The starting design is a 63-residue helical minibinder, set against the phosphohistidine phosphatase SixA from Verrucomicrobiales. All structures and binding effects described here come from computation, not measurement.

Target sequence: MELILLRHGKAEDTHPQGDPPRALVDKGRKQARRAAKLLTRANFLPDIVLTSPLVRARQTAEEFCETAGLPGAVIQGWLACGMNPEQAMVELATFKDFKRVAIVGHEPDFSELIQSLIGTTSNNVEVKKGALACLQVNPPGSKGRLLFLIPPKLTECCGPEK

Starting binder sequence: DDLIEELEEFLKNDFVSEDDRDYMKKLIKSLKKNSGEKRERVKRTARPFLKVVRKEIKEAEKQ

Backbone model:
């Protein structure tokens, strides 16, 4: 399985009703669209997109799928903030018939998952908002190979011309 | 179309989760809207996803 990680785009810093309803700002929506354009141009679109139930992740997945011409994303509760790396690999085994799966989620969850899969310690991997990573994995196995990690700034040159 | 009919049949099953039900509705909408290569891409997602749903139904029926 090729596993794509998309960290949700830039969101509101705070929300009157707490963390769960914090929504994407315009910059965050643009980040999701650029990620989709990059993968479309590279012919590297996911077969299925899974998303955290949090608003900012669902909105990121929605912008990504719409821009890429994909049907949408499946909500997966295990992608919510505080995702456990071992549980994530067990849950991903459910999707083993898909060759390429994208997940939309959060930090530090994604850096912790990458570090666990590649056998490194904390603080060695940084996943910025709107960043893309891809790993070769074999769920539910605990080992993987990092194929790429692209910060959102590098996707800016794949946007539309002015 | 046999795939749209199959998806619609799964939507009638009470053991299908709300999130999977919502996604199958998106798949049906996408299959009806698109043609050619775009529609074939959606079929390549929908068929493996139905295997996931069948396993969930089978496990839920054993409870």
């Amino acid at each position: 399985m090729e596993l794509i990680l998309l960290r949700h785009g830039k969101a509101e810093d705070t929300h009157p009703q707490g963390d769960p309803p914090r929504a994407l700002v315009d910059k965050g929506r643009k980040q999701a669209r650029r990620a989709a354009k990059l993968l479309t141009r590279a012919n590297f679109l996911p077969d299925i997109v899974l998303t955290s139930p949090l608003v900012r992740a669902r909105q990121t997945a929605e912008e990504f799928c719409e821009t890429a011409g994909l049907p949408g994303a499946v909500i997966q509760g295990w992608l919510a903030c505080g995702m456990n790396p071992e549980q994530a690999m067990v849950e991903l085994a459910t999707f083993k018939d898909f060759k390429r799966v994208a997940i939309v989620g959060h930090e530090p969850d994604f850096s912790e998952l990458i570090q666990s899969l590649i056998g490194t310690t904390s603080n060695n991997v940084e996943v910025k908002k709107g960043a893309l990573a891809c790993l070769q994995v074999n769920p539910p196995g605990s080992k993987g190979r990092l194929l790429f990690l692209i910060p959102p700034k590098l996707t800016e040159c794949c946007g539309p011309e002015k | 179309d046999d795939l749209i009919e199959e998806l619609e049949e799964f939507l009638k099953n009470d053991f299908v989760s709300e999130d999977d039900r919502d996604y199958m509705k998106k798949l049906i909408k996408s299959l009806k809207k698109n043609s050619g290569e775009k529609r074939e891409r959606v079929k390549r997602t929908a068929r493996p996803f139905l295997k996931v749903v069948r396993k969930e139904i089978k496990e839920a029926e054993k409870q």

The binder meets SixA with its second and third helices. From helix 2, Tyr23 lies against the target's Ile48 and the loop stretch Gly72, Ala73 and Val74, while Asp19 reaches target Ile75. Binder Leu27 and Ser30, joined by Val42 from helix 3, surround target Pro71.

Further along helix 3, Thr45 hydrogen-bonds to the backbone of target Asp47, Pro48 rests on target Phe98, and Phe49 covers target Ile48 and Val74. Binder Lys51 forms a salt bridge with target Asp97, and Val52 meets target Thr94 and Phe95.

Each mutant is made from the parent sequence, meaning the best design so far. Substitutions always refer to the binder.

## Mutant 1: Y23F+K32R

Y23F removes the hydroxyl from the ring lying against target Ile48 and Gly72 through Val74. K32R changes a helix 2 lysine with no lasting target contact. According to the prediction, the mutant binds much as the parent sequence does, so neither substitution is kept.

Phe23 holds all of the tyrosine's contacts, suggesting that the ring does the work. Arg32 finds no partner, and binder Val42 leaves target Pro71.

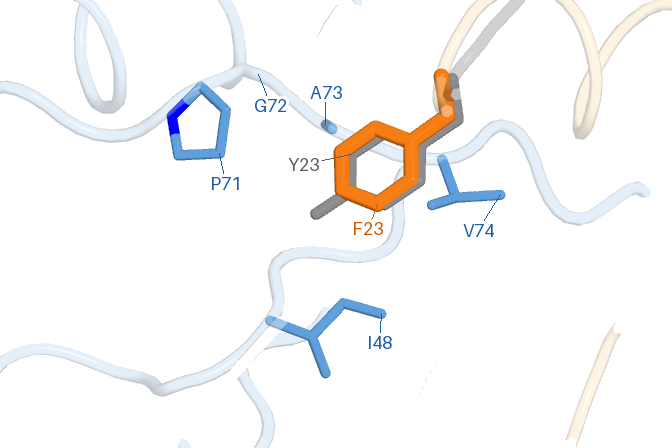
Y23F beside target Ile48 and Pro71 through Val74, with the old side chain gray, the new one orange and target residues blue. Here and below, any dashes link polar atoms that lie close in one sampled model; only those that persist from model to model count as bonds in the text.

## Mutant 2: F49L

F49L puts a smaller, branched side chain in place of the helix 3 ring covering target Ile48 and Val74. This mutant is predicted to be a far weaker binder than the parent sequence and is dropped.

Leu49 only grazes target Ile48 and Phe98. Binder Pro48 gains a contact with target Asp97, but Asp19, Tyr23 and Ser30 on helix 2 each lose one. Leucine is probably too small to fill this hydrophobic spot and support the neighboring helix.

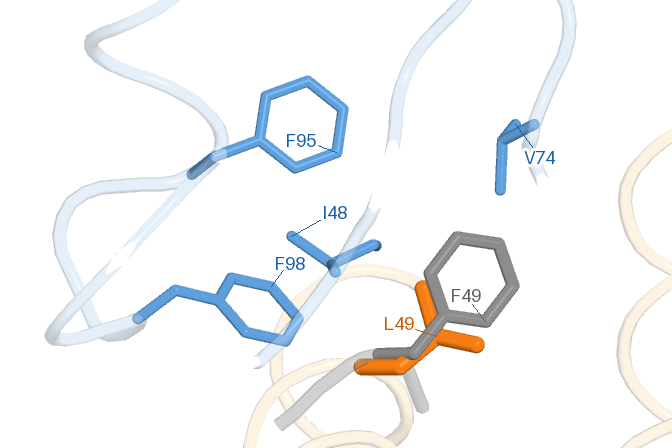
F49L with target Ile48, Val74, Phe95 and Phe98.

## Mutant 3: K55D

K55D reverses the charge of a helix 3 residue that has no regular partner on the target. The prediction shows essentially no change in binding, and the parent sequence stays.

Asp55 is also unengaged, which may explain why its charge matters little. Elsewhere, binder Lys26 gains a hydrogen bond to the backbone of target Ala73, without evident benefit.

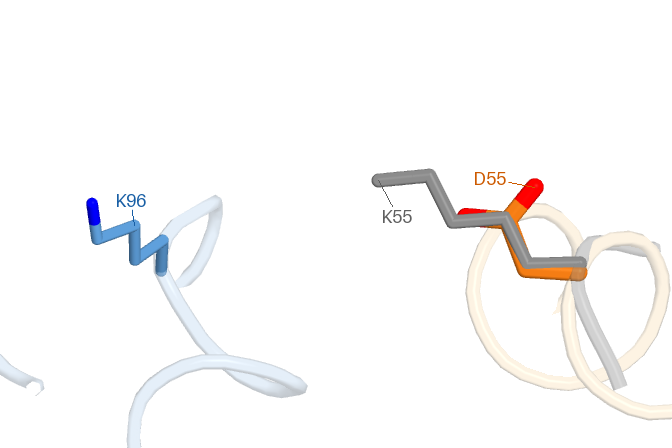
K55D with target Lys96.

## Mutant 4: L27F+T45D

L27F enlarges a side chain touching target Pro71. T45D puts a charge where threonine bonds to the backbone of target Asp47 and touches Ile48 and Phe98. The computed outcome is strongly negative for binding, and the pair is discarded.

The mutant has no reliable placement on the target. Aspartate might be repelled by target Asp47, or phenylalanine might crowd Pro71, but the two effects cannot be separated.

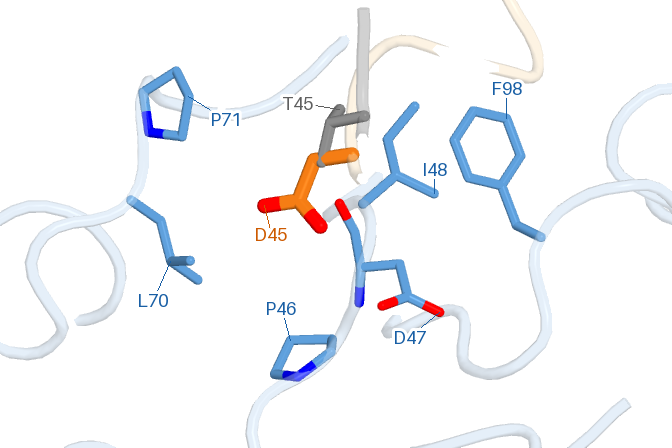
T45D, with the mutant overlaid on the earlier design's pose, near target Pro46, Asp47, Ile48, Leu70, Pro71 and Phe98.

## Mutant 5: K55Q

K55Q replaces the same unpartnered lysine with a neutral, polar residue. The mutant should bind about as well as the parent sequence, and it is not kept.

Gln55 makes no lasting contact either. Positive, negative and neutral side chains all fare alike here, as expected for a position outside the interface.

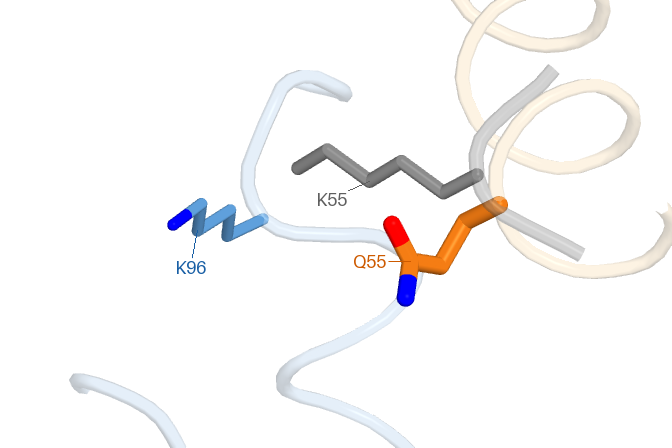
K55Q with target Lys96.

## Mutant 6: V52I

V52I adds one carbon to the helix 3 side chain that meets target Thr94 and Phe95. In the prediction, the mutant binds the target better, and it becomes the parent sequence.

Ile52 has the same two partners, so the gain probably comes from a fuller hydrophobic fit against them. Binder Lys26 also bonds to the backbone of target Ala73, though that bond appeared with K55D to no advantage. Binder Phe49 lets go of target Ile48 but keeps Val74.

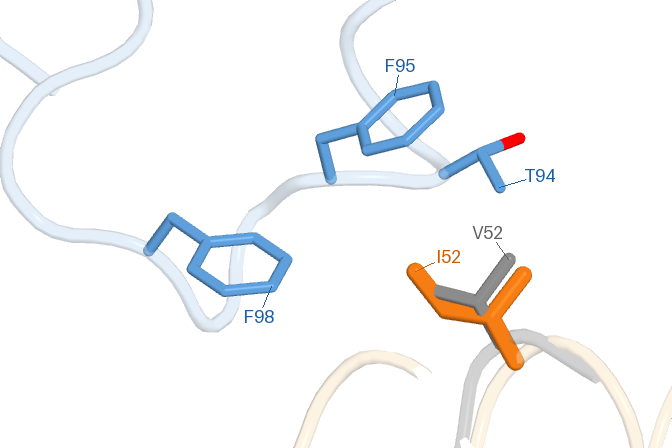
V52I with target Thr94, Phe95 and Phe98.

## Mutant 7: R41Y+K51R

Both substitutions fall in helix 3. Arg41 brushes target Leu45, Pro46, Asp47 and Leu70, and Lys51 now only skims target Asp97. According to the prediction, the mutant binds worse than the parent sequence, so it is set aside.

Tyr41 hydrogen-bonds to the backbone of target Pro46 and leans on Leu70, while Arg51 makes a salt bridge with target Asp97. These contacts look favorable and do not explain the loss, which cannot be assigned to either substitution.

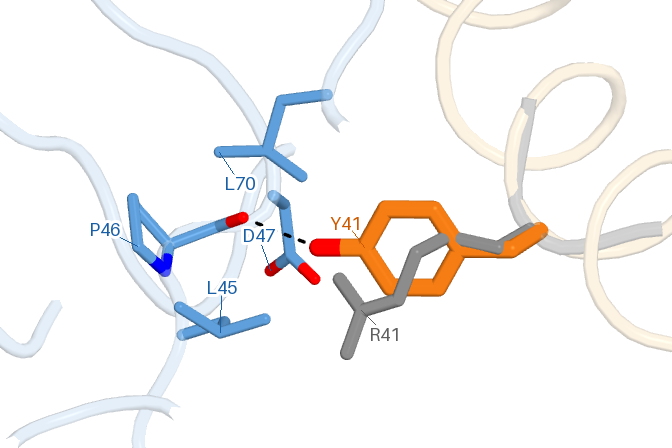
R41Y with target Leu45, Pro46, Asp47 and Leu70.

## Mutant 8: R41K+F49L

R41K keeps the positive charge that lies loosely by target Leu45 through Asp47 and Leu70. F49L removes the ring resting on target Val74. The result is predicted to be a much weaker binder, and the parent sequence stands.

Lys41 merely grazes target Asn43, Leu49 does the same with target Phe98, and binder Lys26 loses its backbone bond. F49L alone was very costly earlier, making it the likely main cause.

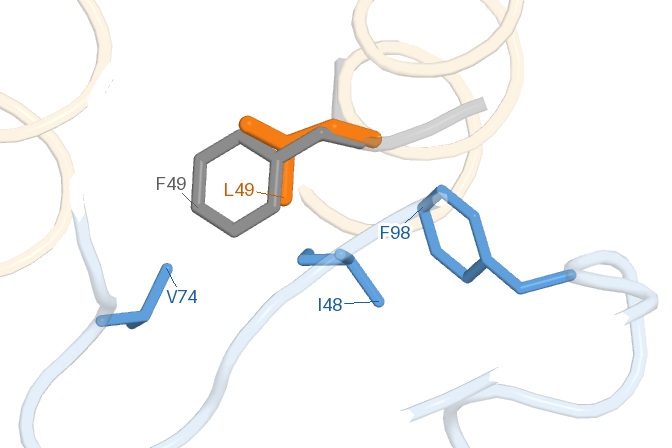
F49L with target Ile48, Val74 and Phe98.

## Mutant 9: I52Q

I52Q places a polar amide where isoleucine meets target Thr94 and Phe95. Predicted binding takes a step back from the parent sequence, so isoleucine stays.

Gln52 still reaches both residues, but binder Phe49 loses target Val74. Taken with valine and isoleucine, this suggests that reach is not enough: the surface around target Phe95 seems to prefer a nonpolar partner.

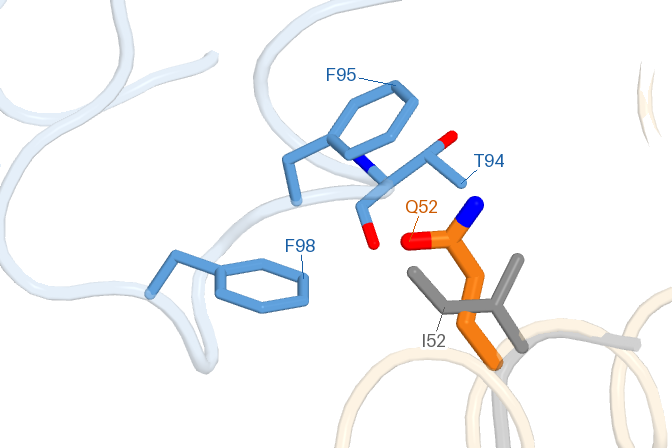
I52Q with target Thr94, Phe95 and Phe98.

## Mutant 10: K38R

K38R exchanges one positive residue for another at a helix 3 position with no persistent target contact. The computed effect on binding is about flat, and the parent sequence is unchanged.

Arg38 also stays clear of the target, so its larger charged group apparently has nothing to act on.

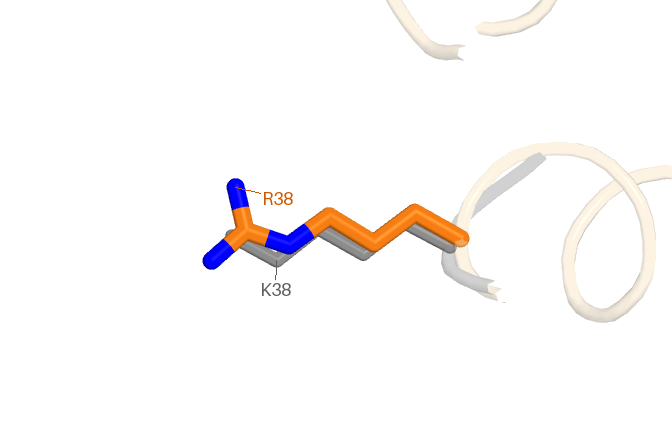
K38R, with no target residue near enough to draw.

## Mutant 11: D2F+Y23F

D2F adds a ring in helix 1, where Asp2 does not engage the target. Y23F again trims the tyrosine against target Ile48 and Gly72 through Val74. The mutant should bind about as tightly as the parent sequence and is not carried forward.

Phe23 preserves those contacts, and Phe2 makes none. A hydrophobic group presumably helps only where it has target surface to cover.

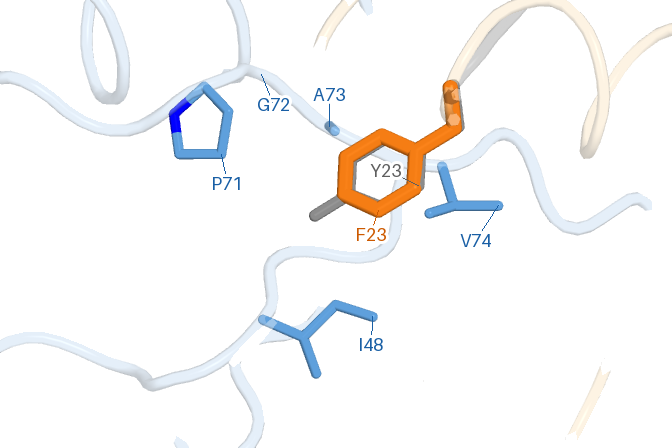
Y23F with target Ile48 and Pro71 through Val74.

## Mutant 12: Y23W+R41Q

Y23W enlarges the ring that sits against target Ile48 and Gly72 through Val74. R41Q removes the charge loosely facing target Leu45 through Asp47 and Leu70. The mutant binds far worse in the prediction and is dropped.

No dependable bound arrangement emerges, so there are no contacts to read. Either tryptophan's bulk or the missing arginine could be responsible.

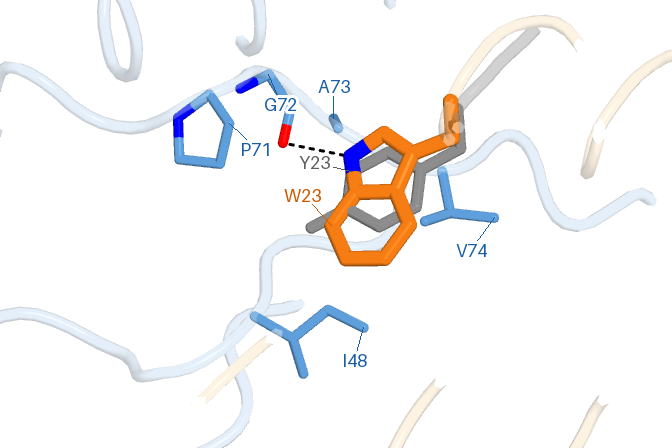
Y23W with target Ile48 and Pro71 through Val74.

## Mutant 13: Y23W

Here Y23W comes alone, again replacing the tyrosine between target Ile48 and the Gly72 loop. According to the prediction, it binds far worse than the parent sequence, and tyrosine stays.

Trp23 touches target Pro71 through Val74 but misses Ile48. Binder Lys26 loses its bond to target Ala73, and Phe49 loses target Val74. The double ring probably fits poorly and displaces its neighbors, which could also account for the previous result.

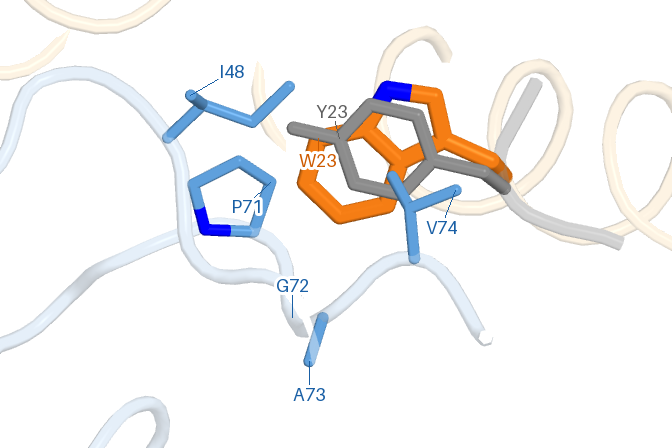
Y23W with target Ile48, Pro71, Gly72, Ala73 and Val74.

## Mutant 14: K38R+P48K

K38R revisits the unengaged lysine, while P48K replaces the helix 3 proline resting on target Phe98. The mutant is predicted to be the stronger binder, and it becomes the parent sequence with both substitutions.

Lys48 keeps target Phe98, lies along Asp97 and hydrogen-bonds to that residue's backbone. Arg38 just brushes target Ala68 and Gly69, and binder Thr45 loses target Ile48.

Because K38R alone made little difference, P48K is the likely source of the gain. Lysine offers a long nonpolar stem and a hydrogen-bonding tip, and removing proline may also steady the helix.

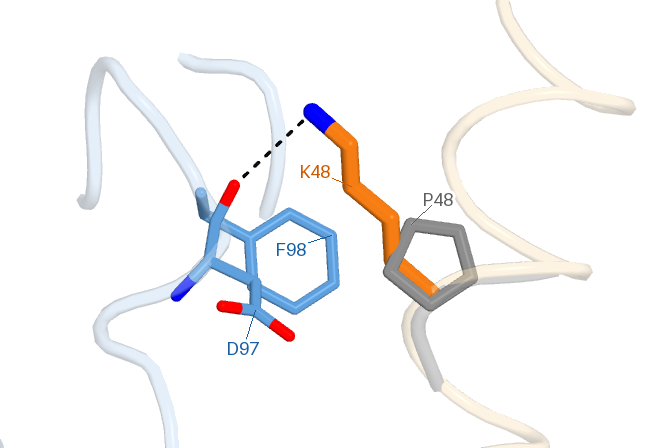
P48K with target Asp97 and Phe98.

## Mutant 15: E6D+Y23F

E6D shortens a helix 1 acid that has no target partner, and Y23F alters the ring against target Ile48 and Gly72 through Val74. Predicted binding shows no real change, so the parent sequence stays.

Asp6 remains uninvolved, and Phe23 reproduces the tyrosine's contacts, again pointing to the ring as the useful part.

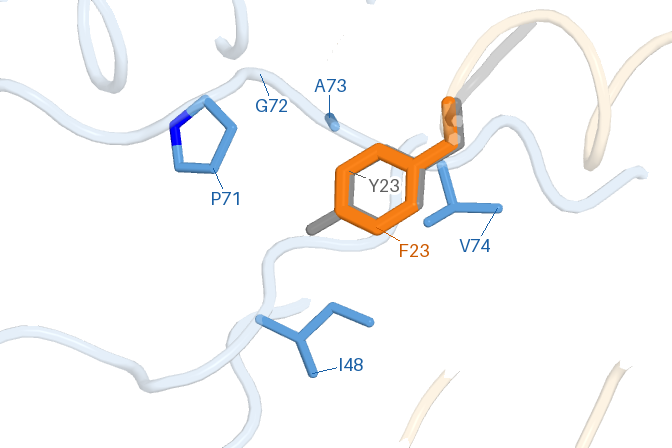
Y23F beside target Ile48 and Pro71 through Val74.

## Mutant 16: Y23F

Y23F now comes by itself, at the same site by target Ile48 and Gly72 through Val74. The computed outcome is roughly flat for binding, and the substitution is not kept.

Phe23 retains those partners and adds target Pro71, while binder Val42 loses it. With no second substitution to mask an effect, the hydroxyl appears dispensable.

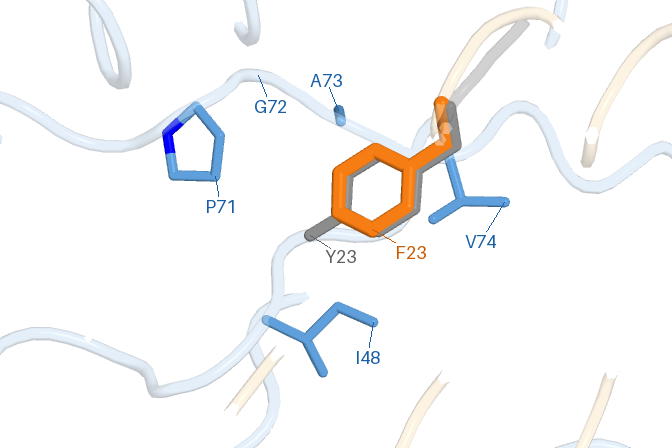
Y23F with target Ile48, Pro71, Gly72, Ala73 and Val74.

## Mutant 17: Y23K

Y23K puts a flexible, charged chain in place of the ring covering target Ile48 and Gly72 through Val74. The mutant should bind far less tightly than the parent sequence, and it is discarded.

The prediction cannot place it on the target with confidence. Lysine probably lacks the broad face needed to cover this patch and brings a charge into largely nonpolar surroundings.

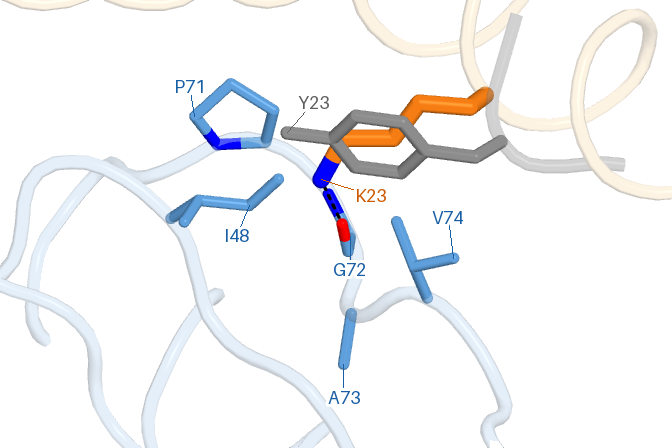
Y23K with target Ile48 and Pro71 through Val74.

## Mutant 18: Y23F+K55R

Y23F, at the ring by target Ile48 and Gly72 through Val74, is paired with K55R at the unpartnered helix 3 lysine. The mutant binds about as well in the prediction, leaving the parent sequence in place.

Phe23 again picks up target Pro71 as binder Val42 releases it. Arg55 forms a salt bridge with target Asp97 to no clear benefit, perhaps because water competes for exposed charges.

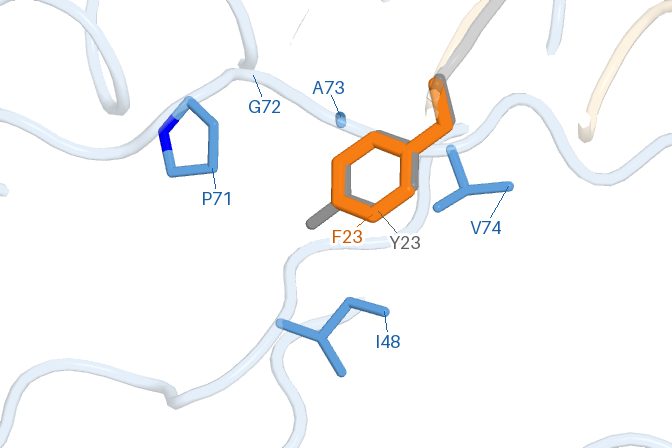
Y23F near target Ile48 and Pro71 through Val74.

## What SixA wants from a binder

The best design overall is mutant 14, which carries K38R+P48K+V52I. Its interface is modelled with confidence, and it is predicted to bind far better than the starting design.

Final binder sequence: DDLIEELEEFLKNDFVSEDDRDYMKKLIKSLKKNSGERRERVKRTARKFLKIVRKEIKEAEKQ

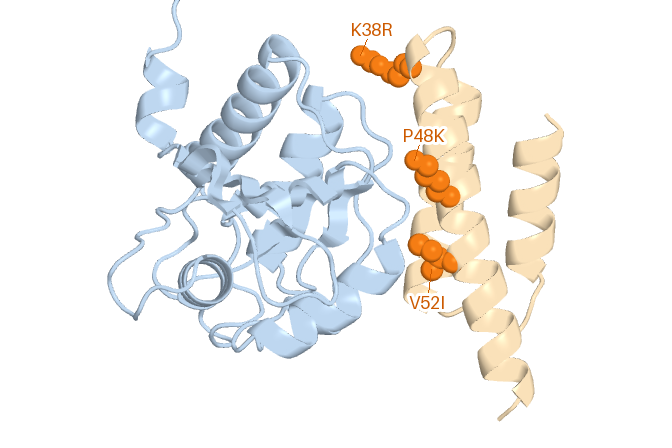
The whole final complex, with the target pale blue, the binder pale orange and side chains that differ from the start as orange spheres.

The predictions favor a single aromatic ring, tyrosine or phenylalanine, at binder position 23, against target Ile48 and Gly72 through Val74. They also favor phenylalanine at 49, over target Val74. Nonpolar isoleucine does best at 52, against target Thr94 and Phe95, and lysine appears to suit 48, beside target Asp97 and Phe98.

Around these, the model retains binder Leu27, Ser30 and Val42 on target Pro71, along with backbone hydrogen bonds from Lys26 to target Ala73 and Thr45 to target Asp47. Their individual contributions are untested.

The predictions argue against tryptophan or lysine at 23, leucine at 49, glutamine at 52 and the pair L27F+T45D. Every mutant lacking Arg41 also fares worse, though each carries a second substitution. Changes away from the interface and added salt bridges to target Asp97 bring no predicted gain, so the priority is a close fit to the target's hydrophobic surface.